Biochemist: The target is an XRE family transcriptional regulator from Bacillota, or possibly one domain of it: MDTRKMSNGESELFEFDEDTKPYFVDYTLTDFIVKMINEKRITTAQIADLSNLEPNYINKLRIGQIKKPSRDKLLQLAFGLSFTEDETQLLLRLAGLCALYPRFKRDYIIMTCIRANKSIWECNDYLIENGVDGVVTEE

The starting design is a 74-residue minibinder: GIQFMIYIIRRAAKKYAKEFGLDIDNKEATAALEKLAKKNPKELKELYKFVKSGEKTKAEKEAIVSKVLELINQ

This is the structural model for those sequences.
Amino acid sequence: MDTRKMSNGESELFEFDEDTKPYFVDYTLTDFIVKMINEKRITTAQIADLSNLEPNYINKLRIGQIKKPSRDKLLQLAFGLSFTEDETQLLLRLAGLCALYPRFKRDYIIMTCIRANKSIWECNDYLIENGVDGVVTEE
Amino acid sequence: GIQFMIYIIRRAAKKYAKEFGLDIDNKEATAALEKLAKKNPKELKELYKFVKSGEKTKAEKEAIVSKVLELINQ
Repeated sequence: MDTRKMSNGESELFEFDEDTKPYFVDYTLTDFIVKMINEKRITTAQIADLSNLEPNYINKLRIGQIKKPSRDKLLQLAFGLSFTEDETQLLLRLAGLCALYPRFKRDYIIMTCIRANKSIWECNDYLIENGVDGVVTEE
Repeated sequence: GIQFMIYIIRRAAKKYAKEFGLDIDNKEATAALEKLAKKNPKELKELYKFVKSGEKTKAEKEAIVSKVLELINQ
């Protein structure tokens, strides 16, 4: 009698069915960046001005040419696109980078500025005033 | 960019103003420097270059503070 395929415990560990498929992210960092830029209907020049990123760097991000963008470059992009906190955290996660963690003083200030819709320049003011490194370097 | 130059100028002006017992409001300075950028971008760039050009004497610091305050009060 073959009443059931032999259960080995691994089949019970995972539930991959039609009810859970929409739960998982199946797009890349580049896909997300392109989608968000298109939704904002914002020019590369406007993004560059608001983020302090070079226009060429932004264009390379849009075509997937930058494989491992730095955490602070992506934070500049998040400010330039006026990301919510959730969008910022997803951006970092898709890049394989550490999430903003509110128990780190630097990250707490950045998260607070994002929630308050502060500019990258205002955020840099708060960071420096509180003795931590700015996202934008002054040099 | 223009916003970076404004940021550098206003931070320097605010820091120097404290040395003279004065305060410069960041939002007012930003607005004034944005207005300068639109009217005379060459003047904004020259002010930026002056601010960036190394150690400042007391007189030079005072000149930067006075210029930014003048722009705020226009």

Where do they meet?

Structural biologist: At a largely acidic patch around the target's Trp121, with Asp49, Glu122, Asn124, Asp125, Ile128 and Glu129 on helices and Thr137, Glu138 and Glu139 on a loop. The binder's first helix makes most of the contact. All structures and binding effects here are computed estimates that experiments would have to confirm.

Biochemist: Call the best design so far the baseline. In the binder's first helix, Ile8 rests against target Glu138, and Arg10 forms a salt bridge with target Asp125. Is swapping isoleucine 8 to asparagine and arginine 10 to threonine an upgrade?

Structural biologist: No, a large predicted downgrade, with no reliable bound arrangement. Lost packing and charge pairing may both matter, and both new residues are relatively poor helix formers.

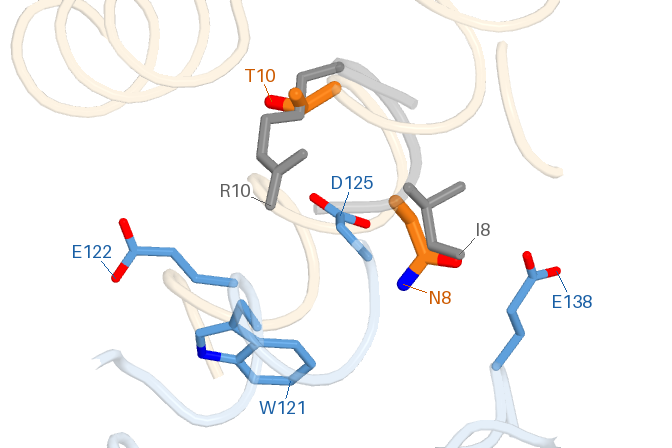
Arginine 10 to threonine and isoleucine 8 to asparagine, old side chains gray and new orange, with target residues including Asp125 and Glu138 in blue. Dashes in these pictures mark polar contacts in a single prediction; some don't hold up in repeat predictions, and the text doesn't count them.

Biochemist: Gln3 touches target Asp49 and Trp121. Tyr7 lies against target Trp121, Asn124 and Glu138, hydrogen bonding to Asn124 and Glu138. After glutamine 3 to asparagine and tyrosine 7 to histidine, how well does it bind?

Structural biologist: Probably less well than before. Its placement becomes uncertain; the shorter side chains may fail to reach their partners.

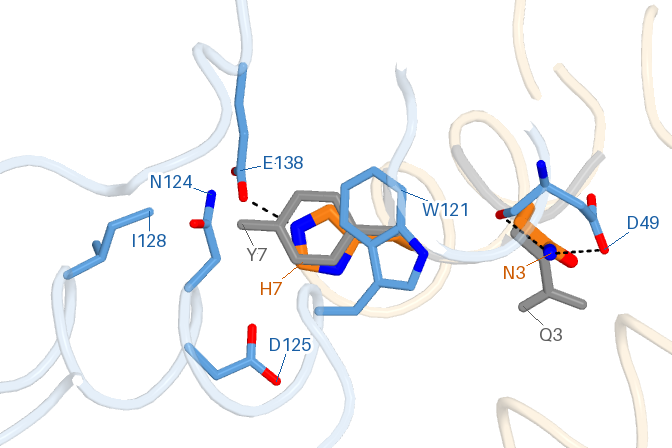
Tyrosine 7 to histidine and glutamine 3 to asparagine, near target Asp49, Trp121, Asn124 and Glu138.

Biochemist: Arg11 pairs with target Asp125 and Glu138 and touches Ile128, while Lys52, in the third helix, hydrogen bonds to the Glu138 backbone. Are arginine 11 to histidine and lysine 52 to histidine expected to increase affinity?

Structural biologist: No; a large decrease is expected, and no convincing complex emerges. Histidine is shorter and mostly neutral, probably a poor match for these acids.

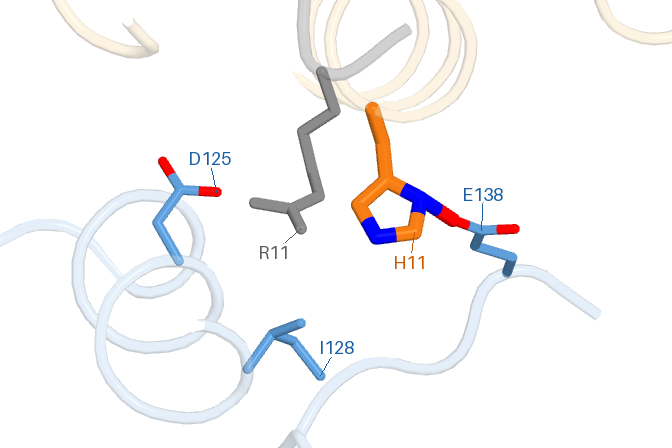
Arginine 11 to histidine, with target Asp125, Ile128 and Glu138.

Biochemist: Ile2 only grazes target Asp49. Is isoleucine 2 to glutamine an upgrade, along with taking the salt-bridging arginine 11 to serine?

Structural biologist: No, a steep downgrade is predicted, with no dependable pose. I suspect the missing arginine, since Ile2 offers so little contact, but the swaps aren't separated.

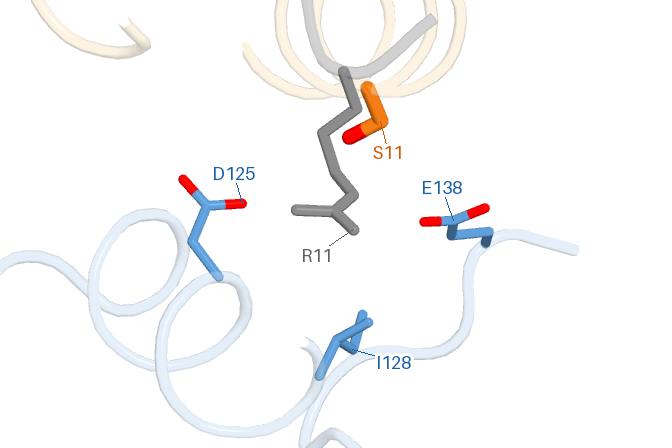
Arginine 11 to serine, with target Asp125, Ile128 and Glu138.

Biochemist: Phe4 sits against target Trp121, Val136 and Glu138, and Asn26, in the second helix, brushes target Asp125. How is binding after phenylalanine 4 to arginine and asparagine 26 to phenylalanine?

Structural biologist: Probably better, and this becomes the baseline. Arg4 still touches Trp121 and hydrogen bonds to the target backbone at Thr137 and Glu139, while Phe26 settles against Asp125. Securing the loop and filling a gap could each help.

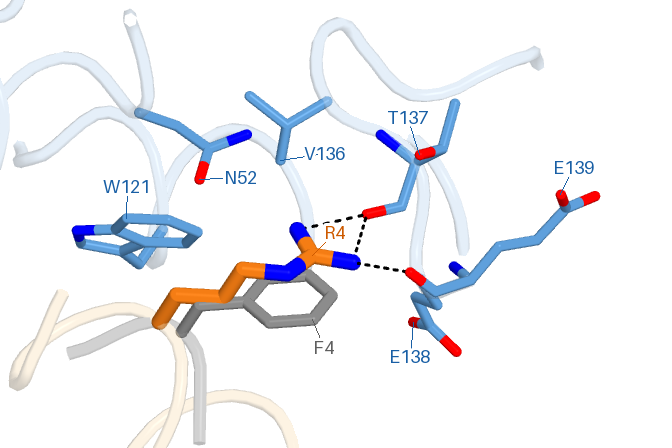
Phenylalanine 4 to arginine, with target Trp121 and Val136 through Glu139.

Biochemist: Gln3 now makes a backbone hydrogen bond to target Asp49 besides its packing, and Ile8 still meets target Glu138. Should glutamine 3 to tyrosine with isoleucine 8 to lysine raise affinity?

Structural biologist: No; a large drop is expected, and the binder can't be placed reliably. Tyrosine may crowd its neighbors, or lysine may pack poorly. Adding positive charge is apparently no guarantee.

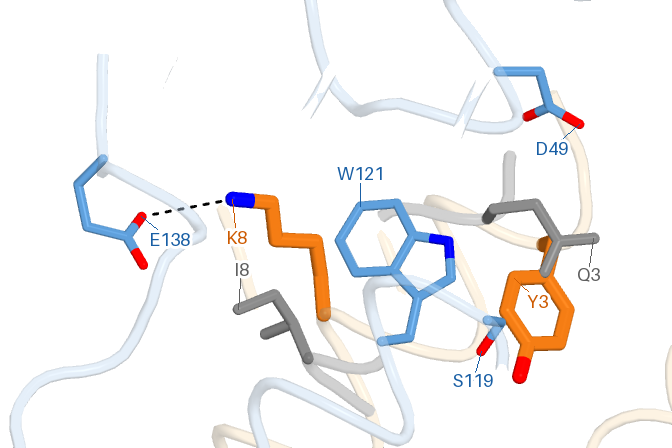
Glutamine 3 to tyrosine and isoleucine 8 to lysine, near target Asp49, Trp121 and Glu138.

Biochemist: Arg4 spans the target's Trp121 and loop backbone. Is arginine 4 to lysine, alone, an upgrade?

Structural biologist: No, a predicted downgrade. Lys4 keeps the Trp121 contact and the Glu139 bond but loses Thr137. The charge is unchanged, so arginine's broad guanidinium group, a more versatile hydrogen bond donor, probably matters.

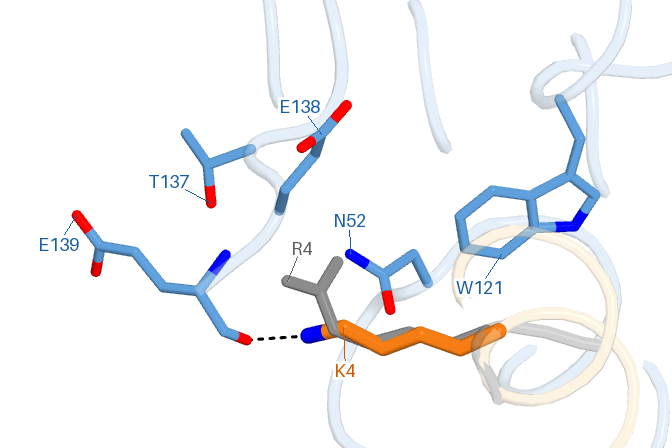
Arginine 4 to lysine, with target Trp121, Thr137 and Glu139.

Biochemist: Gln3 and Arg4 both lean on target Trp121. After glutamine 3 to tyrosine and arginine 4 to glutamate, how well does the design bind?

Structural biologist: Probably far less well, with no trustworthy pose. The acidic loop may repel glutamate, although Tyr3 could also be responsible.

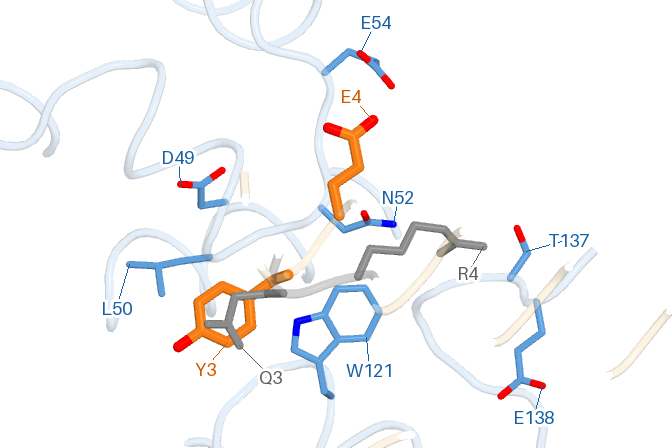
Arginine 4 to glutamate and glutamine 3 to tyrosine, near target Asp49, Trp121 and Glu138.

Biochemist: In this baseline, Arg11 bridges target Asp125 and Glu138, while Lys52 only skims Glu138 and Glu139. Are arginine 11 to asparagine and lysine 52 to tyrosine expected to increase affinity?

Structural biologist: No; a sharp decrease is expected, and the docking is unresolved. Every design lacking Arg11 suffers, which suggests its salt bridges matter, though each carries another swap.

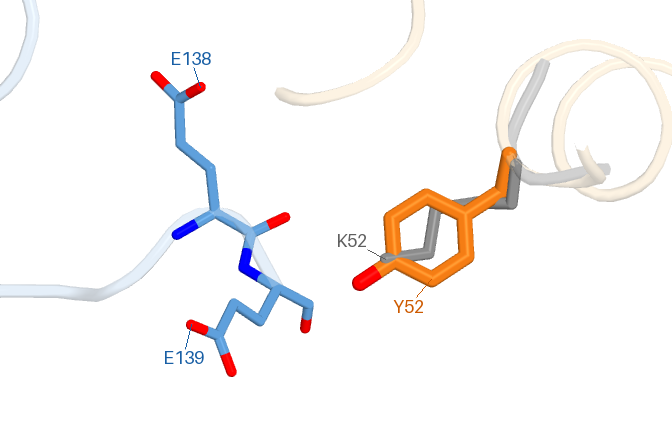
Lysine 52 to tyrosine, laid onto the earlier design's pose beside target Glu138 and Glu139.

Biochemist: Arg4 bonds to the target's loop backbone, and Tyr7 to its Asn124 and Glu138. Is arginine 4 to tryptophan plus tyrosine 7 to phenylalanine an upgrade?

Structural biologist: No, a major predicted downgrade. Trp4 lies along target Trp121 and the loop, and Phe7 against Trp121, Asn124, Asp125 and Ile128, without the old hydrogen bonds. The binder shifts, its Ile2 and Gln3 releasing target Asp49 as its Tyr48 and Lys52 engage Glu138. The new contacts seemingly can't replace the lost ones.

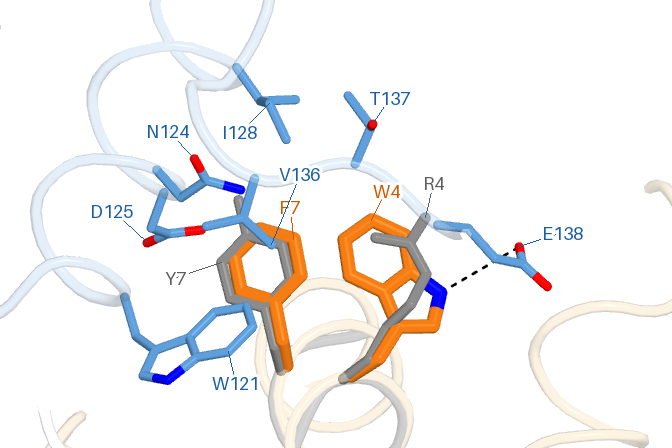
Arginine 4 to tryptophan and tyrosine 7 to phenylalanine, with the old binder laid onto the new pose near target Trp121, Asn124 and Glu138.

Biochemist: Unlike the loop-binding Arg4, Ala63 in the fourth helix has no lasting target contact. How is binding after arginine 4 to lysine and alanine 63 to lysine?

Structural biologist: Probably weaker. Lys4 keeps only the bond to the target's Glu139 backbone, and Lys63 finds no partner. Charge away from the interface doesn't appear to compensate.

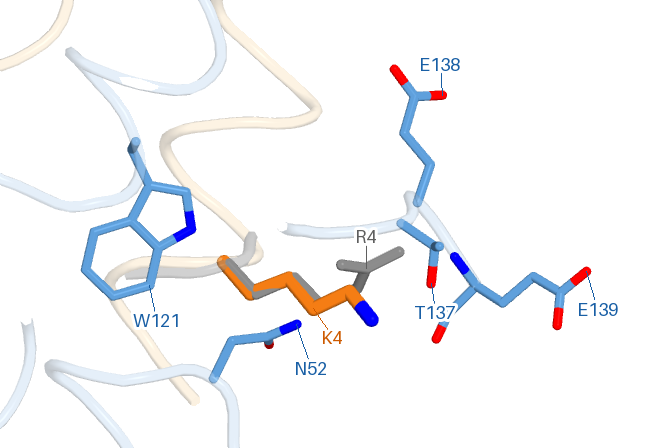
Arginine 4 to lysine, beside target Trp121 and Thr137 through Glu139.

Biochemist: Met5 makes no steady contact, and Arg10 pairs with target Asp125. Should methionine 5 to lysine and arginine 10 to tyrosine increase affinity?

Structural biologist: Yes, a large increase is expected, and both enter the baseline. Tyr10 packs against Asp125 and hydrogen bonds to it. Arg11 gains a salt bridge to target Glu129 and packing against Glu138, and the binder's Lys14 reaches Glu129. Lys5 has no steady partner, so tyrosine's ring and hydroxyl offer the likelier explanation, though an indirect effect of Lys5 remains possible.

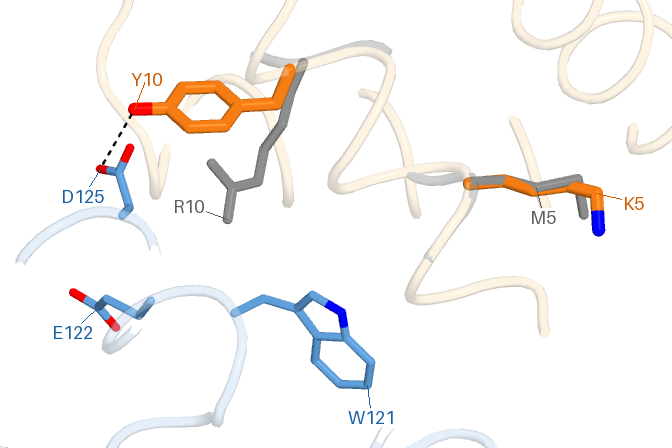
Arginine 10 to tyrosine and methionine 5 to lysine, with target Trp121, Glu122 and Asp125.

Biochemist: Lys27, in the second helix, sits near the like-charged target Lys118. Is lysine 27 to arginine an upgrade?

Structural biologist: No, more of a predicted sidegrade, so Lys27 stays. Arg27 gains a salt bridge to target Glu122 but remains near Lys118, where repulsion may limit the benefit.

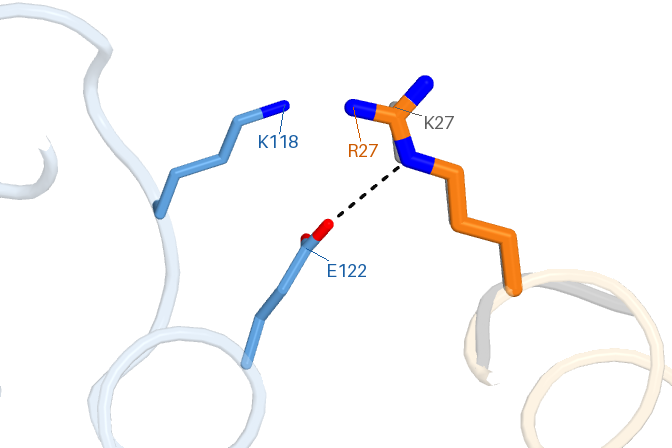
Lysine 27 to arginine, with target Lys118 and Glu122.

Biochemist: Arg4 now bonds to the target's Thr137 backbone, and Phe26 covers target Trp121, Glu122 and Asp125. After arginine 4 to lysine and phenylalanine 26 to leucine, how well does it bind?

Structural biologist: Probably much less well. Lys4 keeps that bond and touches Trp121, but Leu26 no longer reaches Trp121, and Tyr7 loses its Asn124 packing and Glu138 bond. The smaller side chains may loosen the surrounding interface.

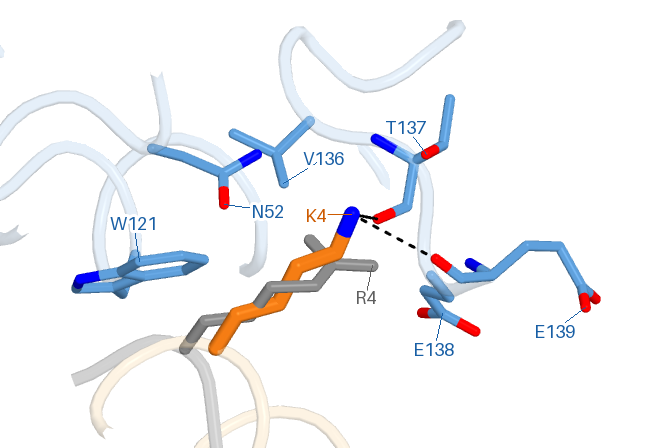
Arginine 4 to lysine, near target Trp121, Thr137 and Glu138.

Biochemist: At that same Thr137 contact, is arginine 4 to leucine expected to increase affinity?

Structural biologist: No; a large decrease is expected. Leu4 touches target Trp121, but its side chain cannot hydrogen bond, and the binder's Gln3, Ile8 and Lys52 also lose contacts. Hydrophobic packing alone seems insufficient here.

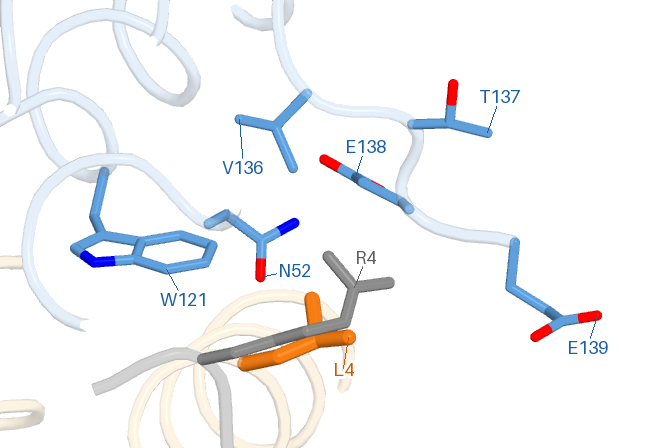
Arginine 4 to leucine, with target Trp121 and Val136 through Glu139.

Biochemist: Is arginine 4 to serine with tyrosine 7 to histidine an upgrade? Between them, the old residues bond to target Thr137, Asn124 and Glu138.

Structural biologist: No, a large predicted downgrade. Ser4 only brushes target Asp49, Asn52 and Trp121, and His7 retains just the Trp121 packing. Polar groups presumably need enough reach to be useful.

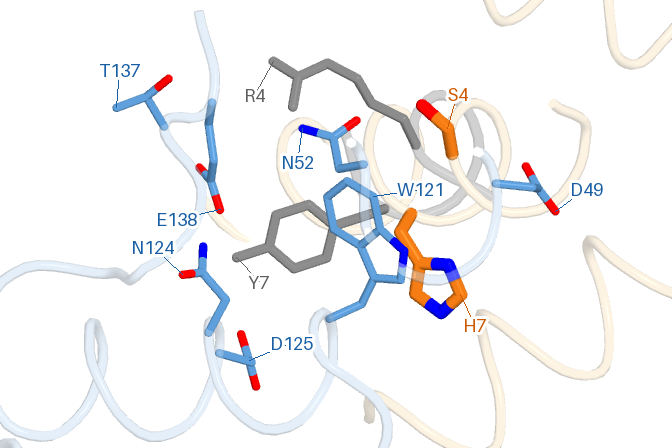
Tyrosine 7 to histidine and arginine 4 to serine, near target Trp121, Asn124, Thr137 and Glu138.

Biochemist: Ile2 has a backbone hydrogen bond to target Asp49, and Tyr7 holds target Asn124 and Glu138. How is binding after isoleucine 2 to phenylalanine and tyrosine 7 to phenylalanine?

Structural biologist: Probably far weaker. Phe2 hardly meets Asp49. Phe7 packs along the target helix but makes no hydrogen bonds, and Ile8 leaves Glu138. That points to tyrosine's hydroxyl, without isolating it.

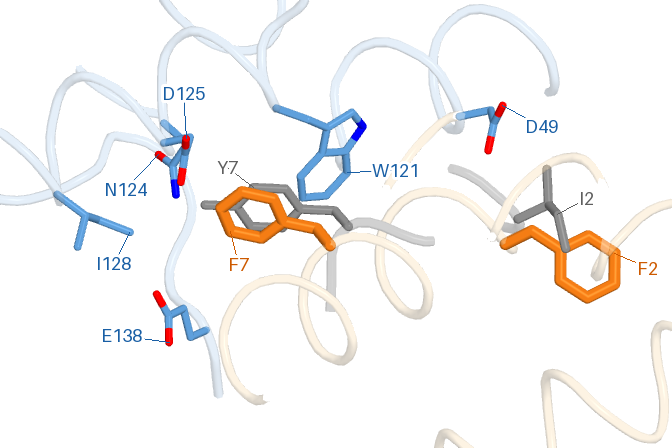
Tyrosine 7 and isoleucine 2 each to phenylalanine, near target Asp49, Trp121, Asn124 and Glu138.

Biochemist: Ser66, in the fourth helix, has no steady target contact. Is serine 66 to lysine expected to increase affinity?

Structural biologist: Yes, an increase is expected, and the swap is kept. Lys66 has no steady contact either, though Arg4 gains a further hydrogen bond to target Thr137. The contacts don't explain how this swap helps; helix stabilization or long-range attraction are only guesses.

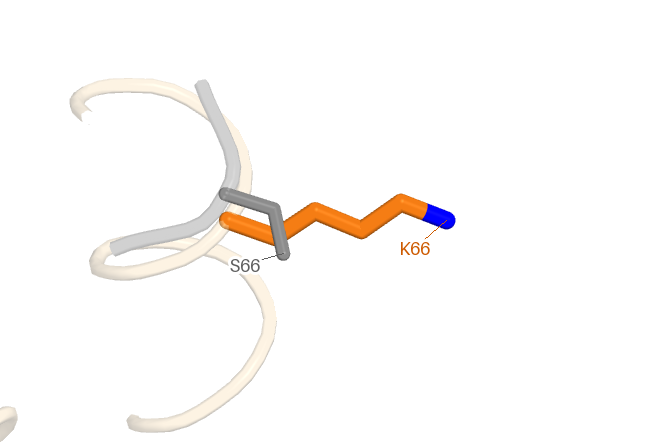
Serine 66 to lysine, with no target residue close enough to be drawn.

Biochemist: Which design is best overall?

Structural biologist: That one, with a confidently modelled interface and predicted binding far better than at the start. It carries Arg4, Lys5, Tyr10, Phe26 and Lys66: GIQRKIYIIYRAAKKYAKEFGLDIDFKEATAALEKLAKKNPKELKELYKFVKSGEKTKAEKEAIVKKVLELINQ

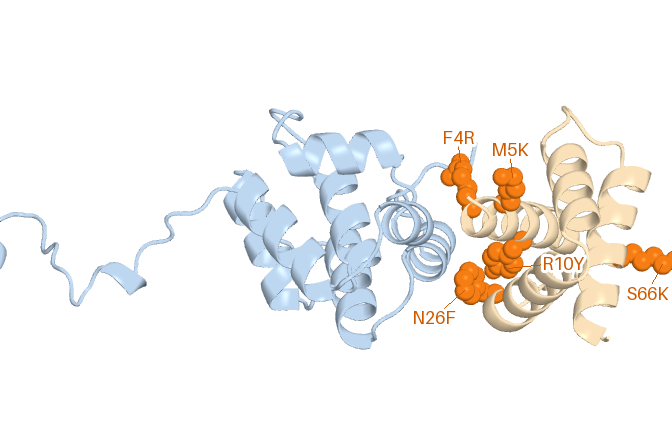
The whole final complex, target pale blue and binder pale orange, with side chains that differ from the start as orange spheres.

Biochemist: So what does this target want from a binder?

Structural biologist: The predictions favor a first helix that combines packing with well-placed polar groups. That means arginine at 4 for the target's loop at Thr137, tyrosine at 7 for its Trp121, Asn124 and Glu138, tyrosine at 10 for its Asp125, and arginine at 11 among its Asp125, Glu129 and Glu138. In support, the binder's Gln3 and Phe26 pack around target Trp121, its Ile8 meets Glu138, and its Lys14 and Lys18 reach Glu129.

They disfavor shortening these side chains, removing Tyr7's hydroxyl, a bulky ring at 3, and acidic or purely hydrophobic residues at 4, where even lysine falls short. Position 4 has the cleanest evidence, since the other preferences rest on paired swaps or contacts alone. Positive charge suits this acidic site in the predictions, but is no substitute for reach and hydrogen bonding.